Changing a nanobody against methionine--tRNA ligase

The target is methionine--tRNA ligase from Candidatus Kaiserbacteria bacterium RIFCSPLOWO2_01_FULL_51_21, possibly a single domain of it: MEQEKKDLITLEDFKKVDLRIGTIRTAELVPNTDKLLRLLVDLGEEEPRQIIAGIAPFIPDPATLVGTQCVFVANMAPRELRGLVSSGMLLAARTKDGVFAFLRPTAELPVGTRLT

The starting binder is a nanobody, numbered sequentially along its chain: QVQLVESGGGLVQAGGSLRLSCAASGFTSKVWRMEWYRQAPGKEREGVASISSSGHGTRYADSVKGRFTISRDNAKNTVYLQMNSLKPEDTAVYYCNVLAELRPGVVDEYWGQGTQVTVSA

In silico complex, binder last:
Amino acid sequence: MEQEKKDLITLEDFKKVDLRIGTIRTAELVPNTDKLLRLLVDLGEEEPRQIIAGIAPFIPDPATLVGTQCVFVANMAPRELRGLVSSGMLLAARTKDGVFAFLRPTAELPVGTRLT
Amino acid sequence: QVQLVESGGGLVQAGGSLRLSCAASGFTSKVWRMEWYRQAPGKEREGVASISSSGHGTRYADSVKGRFTISRDNAKNTVYLQMNSLKPEDTAVYYCNVLAELRPGVVDEYWGQGTQVTVSA
Repeated sequence: MEQEKKDLITLEDFKKVDLRIGTIRTAELVPNTDKLLRLLVDLGEEEPRQIIAGIAPFIPDPATLVGTQCVFVANMAPRELRGLVSSGMLLAARTKDGVFAFLRPTAELPVGTRLT
Repeated sequence: QVQLVESGGGLVQAGGSLRLSCAASGFTSKVWRMEWYRQAPGKEREGVASISSSGHGTRYADSVKGRFTISRDNAKNTVYLQMNSLKPEDTAVYYCNVLAELRPGVVDEYWGQGTQVTVSA
């Protein structure tokens, strides 16, 4: 099956998304779920943010995420998921044959670095 | 024991004002961000305003910008929502939510029980 093409966007549209490098400080399974991880993510702000991500099936041991840098959307409107507030979105990719991966910088960057 | 107590709700006519408070107690370290949410009957809970631990980083839902002001008093661990120019559409139960250190290295999220705000035409 071919992927459906999305409409073209302008640079103005793209600039609405605030993409940042964040460091995962803690990661744990949300109790009574099998899909949700609760992440505390350092985005270079006053304190880490709570971000809820539906990636638990792909991460057998959440502790392996601690200290890793990933790409986050920092300006998602907060959402409530199972009574928990998610204040951002982790970017990840999954292939049709089940390969799962994060997007990571090729070099260590200051936390909160904005992508351009 | 962690407690969040909202107060200041009530009945008000459109165009009126109310000031909500939420006092957070039972923390031995630091209350991080504090936020207000609201839920109208038959609707999902939505974010209204957020304030960072220093009080300098504020965010608002578009529907309340220019009318609502969030502030905090860190000596009292209390967050406020000043609601001006109230509209019937602002009618909801208002909840506070905090992310806080219960003790060093232990961070968790807490909800208040809510306070009713009713804005009559």

All structures and binding effects here are computed, not measured.

Step 1. The template, meaning the best design so far, is the starting binder. Is predicted binding preserved, improved or reduced by changing its serine 53 to threonine?

Result: Reduced. In CDR2, the binder's Ser53 hydrogen-bonds to the target's Glu46 and Glu47. Threonine keeps the Glu47 bond and a backbone bond to Glu46 but loses the other Glu46 bond, which may explain the decline.

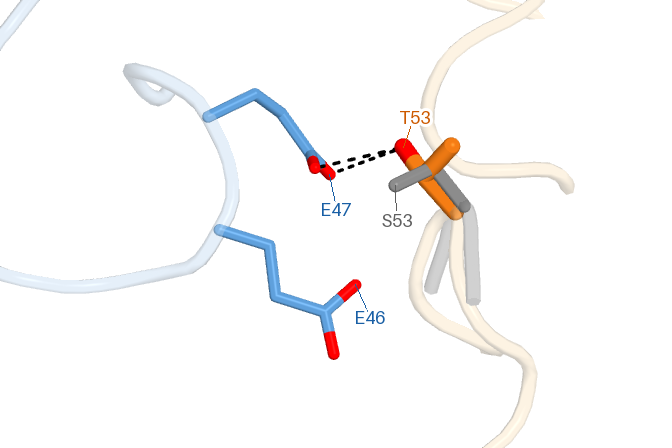
Serine 53 to threonine beside the target's Glu46 and Glu47, with the old side chain gray, the new one orange and target residues blue. Only one of the repeated predictions is pictured each time, with dashes for its possible hydrogen bonds; some don't hold up in repeat predictions, and the text doesn't count them.

Step 2. How does changing both lysine 30 and valine 107 to leucine rate for binding?

Result: Very harmful, by prediction. The binder's Lys30, in CDR1, forms a salt bridge with the target's Glu47, while Val107, in CDR3, makes a backbone hydrogen bond to the target's Arg38 and rests against Leu40. The variant cannot be placed reliably. Leucine cannot form the salt bridge, but either change could be responsible.

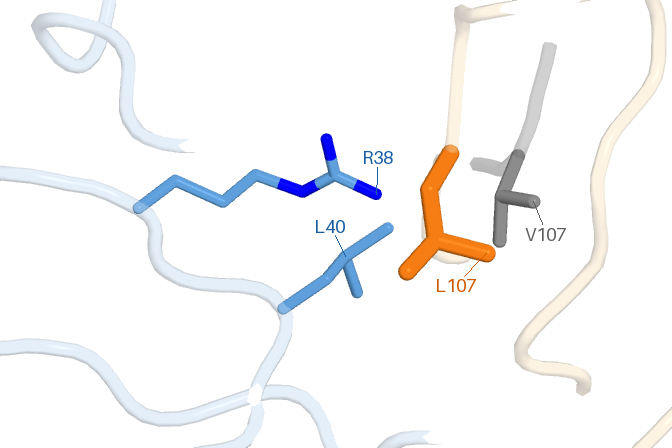
Valine 107 to leucine, overlaid on the template's pose near the target's Arg38 and Leu40.

Step 3. If we change serine 54 to aspartate, do we lose affinity?

Result: Yes, predicted affinity falls sharply. The binder's Ser54, in CDR2, hydrogen-bonds to the target's Glu46 through both backbone and side chain. With aspartate, no dependable complex emerges, plausibly because two negative charges would face each other.

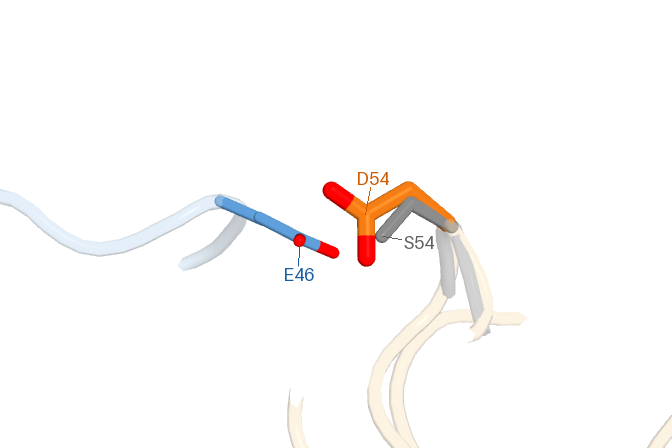
Serine 54 to aspartate, overlaid on the template's pose beside the target's Glu46.

Step 4. What happens to binding with serine 52 to alanine and serine 54 to proline?

Result: It is expected to go far down. Both CDR2 serines hydrogen-bond to the target's Glu46, and without them the binder's position is uncertain. Alanine has no hydroxyl and proline also lacks a backbone NH, so either could weaken the hold on this glutamate.

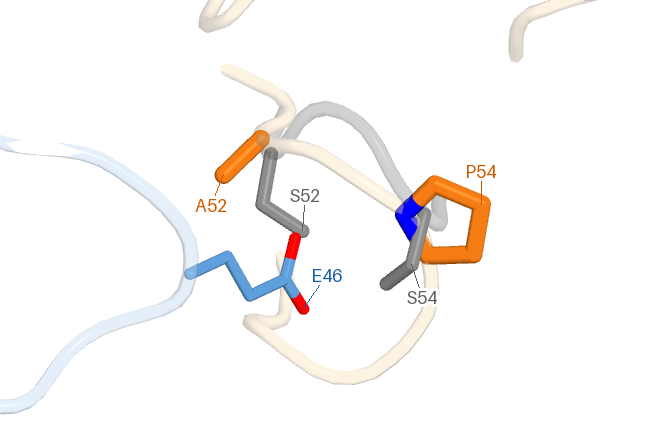
Serine 52 to alanine and serine 54 to proline, overlaid on the template's pose at the target's Glu46.

Step 5. Would one anticipate leucine 99 to isoleucine to bind less well than the template?

Result: Yes, much weaker binding is predicted. The binder's Leu99, in CDR3, lies against the target's Gln50, whereas the isoleucine variant has no trustworthy placement. Branching nearer the backbone may fit poorly, though one contact hardly explains so large an effect.

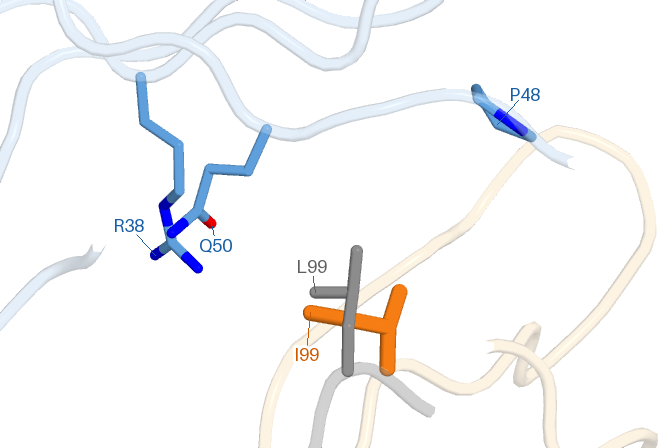
Leucine 99 to isoleucine near the target's Arg38, Pro48 and Gln50.

Step 6. Does glutamate 109 to valine preserve, improve or reduce predicted binding?

Result: It greatly reduces it. The binder's Glu109, in CDR3, hydrogen-bonds to the target's Gln50 and the backbone of Val85, and nestles against Leu84 and Val85. Valine leaves the binding arrangement unresolved, probably because its short, nonpolar side chain can make neither bond.

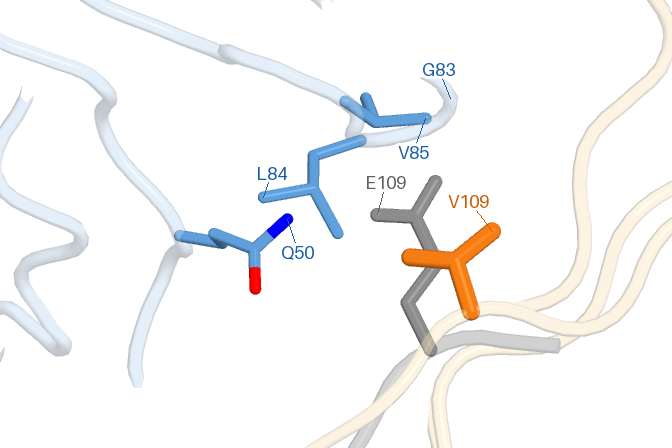
Glutamate 109 to valine near the target's Gln50, Gly83, Leu84 and Val85.

Step 7. How does serine 52 to threonine, together with glutamate 109 to lysine, rate for binding?

Result: Strongly harmful, as modelled, with no convincing complex. Threonine adds a methyl group where the binder's Ser52 meets the target's Glu46. Lysine puts a hydrogen-bond donor where the binder's Glu109 accepts bonds from the target's Gln50 and Val85. Their effects cannot be separated.

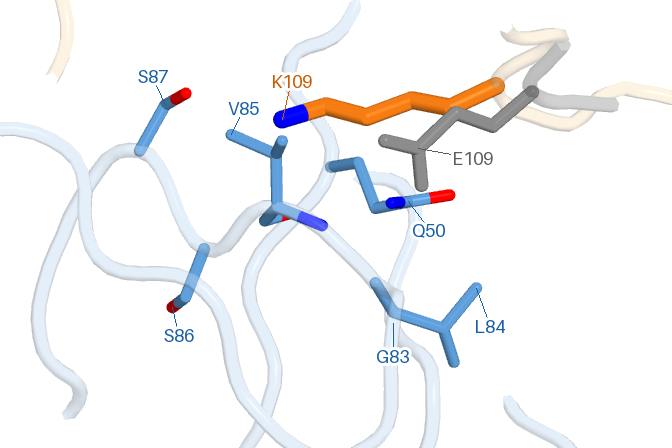
Glutamate 109 to lysine, overlaid on the template's pose near the target's Gln50 and Gly83 through Ser87.

Step 8. If we change serine 52 to asparagine, is affinity lost?

Result: Yes, computed affinity drops steeply. Asparagine could in principle replace the hydrogen bond from the binder's Ser52 to the target's Glu46, yet the variant finds no reliable position. This suggests that size and geometry matter here as well as polarity.

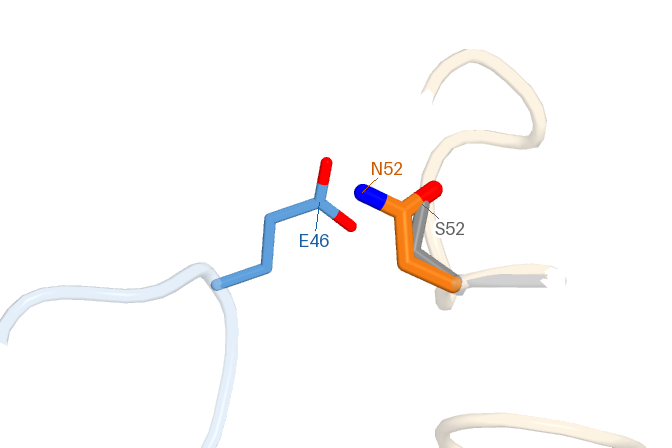
Serine 52 to asparagine, overlaid on the template's pose beside the target's Glu46.

Step 9. What happens to binding with serine 54 to lysine and asparagine 97 to tyrosine?

Result: It is predicted to go up, and this variant becomes the template. The binder's Lys54 keeps the backbone bond to the target's Glu46 and lies against that residue, giving up serine's side-chain bond. Its positive charge may suit the acidic loop, although no salt bridge from it appears. In CDR3, Asn97 only grazes the target's Val85, while the larger Tyr97 packs against it. Neither change can be credited alone.

Other contacts shift too. The binder's Arg33 gains a salt bridge to the target's Glu47, while its Ser52 gains packing and its His56 a backbone bond with the target's Glu46. The binder's Ser53 loses one bond to Glu46, its Glu109 no longer presses on Val85, and its Trp111 loses a bond to the target's Gly83 backbone.

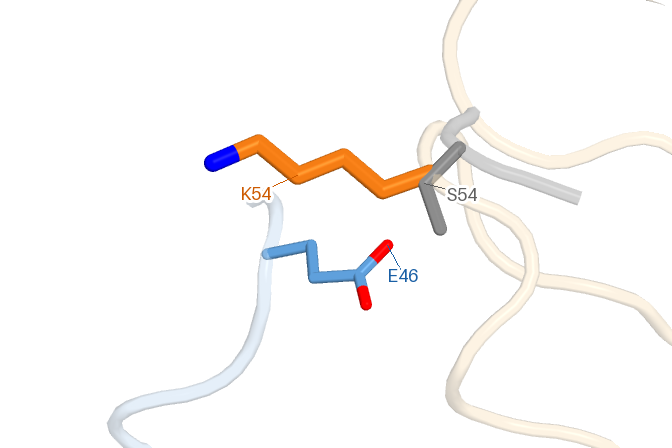
Serine 54 to lysine beside the target's Glu46.

Step 10. Would one anticipate weaker binding after changing both valine 107 and aspartate 108 to tyrosine?

Result: Yes, the prediction is far weaker. In CDR3, Tyr107 keeps valine's contacts with the target's Arg38 and Leu40 and also reaches Pro48. Position 108 only brushes Arg38, before and after. The binder's Arg33 gains packing with the target's Glu47, while its Trp111 loses packing with the target's Glu80. These modest shifts leave the large decline unexplained.

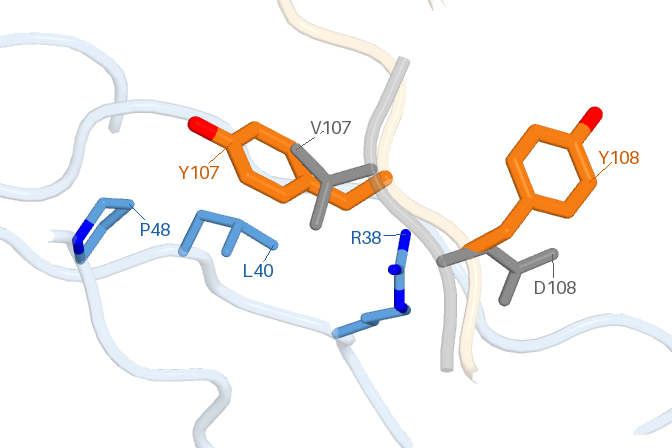
Valine 107 and aspartate 108 to tyrosine near the target's Arg38, Leu40 and Pro48.

Step 11. Is predicted binding preserved, improved or reduced by lysine 54 to methionine?

Result: Severely reduced. Methionine is long and flexible enough to mimic the packing of the binder's Lys54 against the target's Glu46, yet no dependable complex forms in the model. The site seems to prefer a side chain that complements a carboxylate, as lysine's charge or serine's hydroxyl does.

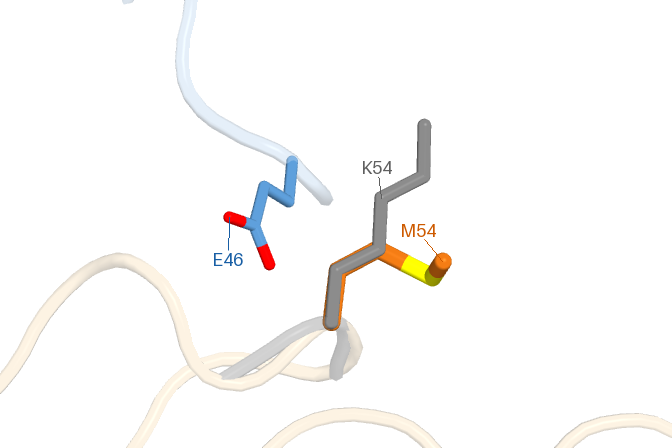
Lysine 54 to methionine, overlaid on the template's pose beside the target's Glu46.

Step 12. How does aspartate 108 to tyrosine rate on its own?

Result: Very harmful to predicted binding. Both residues make only glancing contact with the target's Arg38, so contacts say little. The binder's Asp108 does form a salt bridge with it in the starting design, so losing the negative charge may matter. This change could by itself account for step 10.

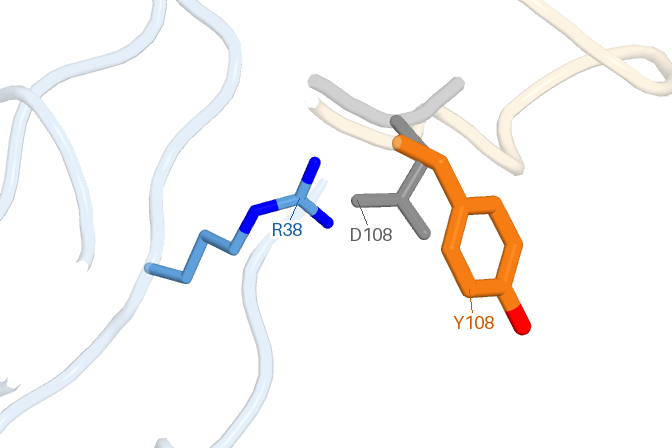
Aspartate 108 to tyrosine near the target's Arg38.

Step 13. If we combine lysine 54 to asparagine with aspartate 108 to tyrosine, do we lose affinity?

Result: Yes, a large loss is predicted, and the binder cannot be positioned with confidence. The changes remove a positive charge beside the target's Glu46 and a negative one near its Arg38. Since Tyr108 is already damaging, this says little about Asn54.

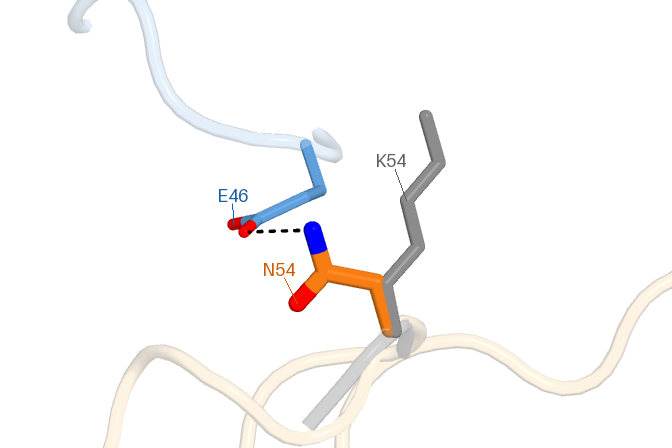
Lysine 54 to asparagine beside the target's Glu46.

Step 14. What happens to binding when serine 53 to threonine is made in the present template?

Result: It is expected to go up, and the variant becomes the template. The binder's Thr53 keeps serine's backbone and side-chain bonds to the target's Glu47. It loses a backbone bond to the target's Glu46, but the binder's Gly55 gains one, and its Arg33 now also packs against Glu47. The side-chain bond to Glu46 that this change costs in step 1 is already absent here, which may explain the opposite outcome.

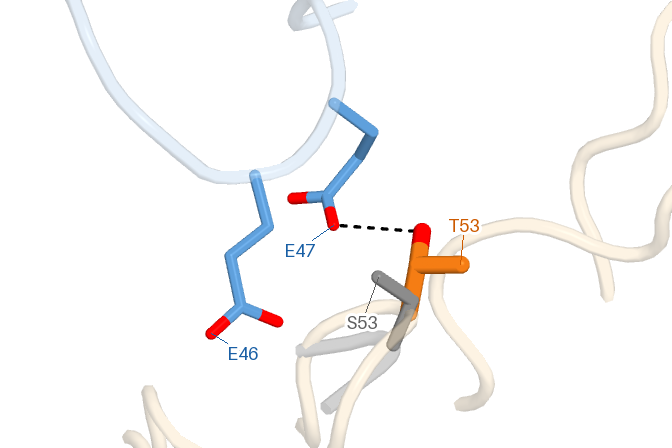
Serine 53 to threonine beside the target's Glu46 and Glu47.

Step 15. Would one anticipate threonine 53 to tyrosine, with glycine 55 to lysine, to bind less well than the template?

Result: Yes, far poorer binding is predicted. The binder's Thr53 bonds to the target's Glu47 and its Gly55 to Glu46, but the variant has no credible placement. Tyrosine may crowd the site, or CDR2 may need glycine's flexibility.

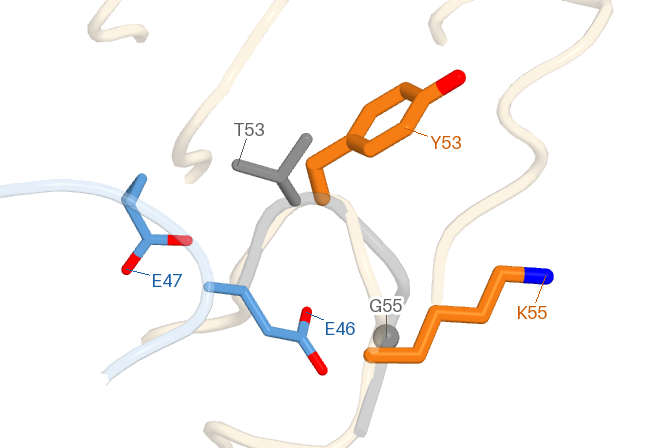
Threonine 53 to tyrosine and glycine 55 to lysine, overlaid on the template's pose at the target's Glu46 and Glu47.

Step 16. Does changing both leucine 99 and glutamate 109 to tyrosine preserve, improve or reduce predicted binding?

Result: It reduces it greatly. The binder's Tyr99 still lies against the target's Gln50. Tyr109, however, only skims the target's Arg38, Gln50 and Leu84, losing glutamate's bonds to Gln50 and the Val85 backbone. The binder's His56 also loses its backbone bond to the target's Glu46. The losses at 109 echo step 6, though Tyr99 may contribute.

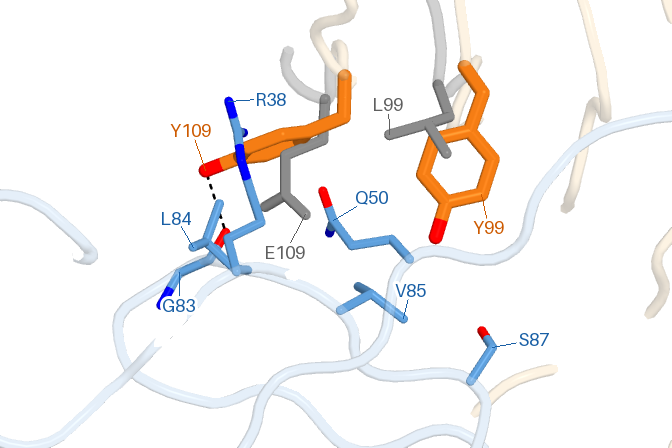
Leucine 99 and glutamate 109 to tyrosine near the target's Arg38, Gln50, Gly83, Leu84, Val85 and Ser87.

The best design comes from step 14 and carries Thr53, Lys54 and Tyr97. It is predicted to bind far better than the starting binder, with a confidently modelled interface.

Its sequence is: QVQLVESGGGLVQAGGSLRLSCAASGFTSKVWRMEWYRQAPGKEREGVASISTKGHGTRYADSVKGRFTISRDNAKNTVYLQMNSLKPEDTAVYYCYVLAELRPGVVDEYWGQGTQVTVSA

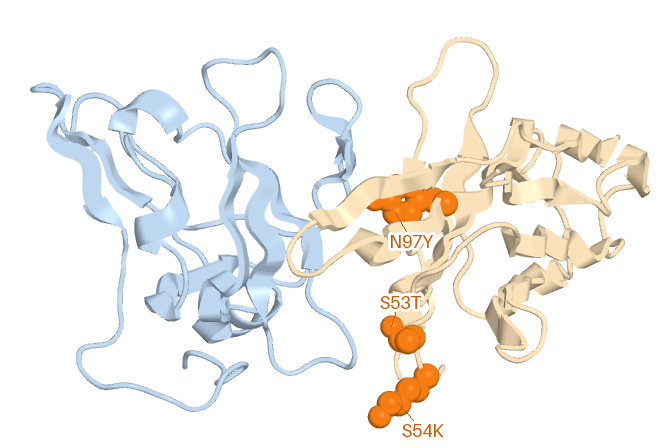
The final complex, with the target pale blue, the binder pale orange and side chains that differ from the start as orange spheres.

The predictions favor a binder that surrounds the target's Glu46 and Glu47 with hydrogen-bond donors and positive charge. CDR2 supplies small hydroxyl side chains at Ser52 and Thr53, a basic Lys54, and further bonds through Gly55 and His56, with threonine preferred at 53 only alongside Lys54 and Tyr97. From CDR1, Arg33 pairs with the target's Glu47, and Trp32 covers Glu47 and Pro48.

Elsewhere they favor the binder's aromatic Tyr37, Tyr97 and Trp111 around the target's Val85, its Leu99 against Gln50, its Val107 against Leu40, and its Glu109 accepting bonds from Gln50 and the Val85 backbone. Salt bridges link the binder's Asp108, Arg45 and Arg59 to the target's Arg38, Glu80 and Glu45, respectively.

Even on their own, aspartate or methionine at binder position 54, asparagine at 52, isoleucine at 99, tyrosine at 108 and valine at 109 are all strongly disfavored by the predictions.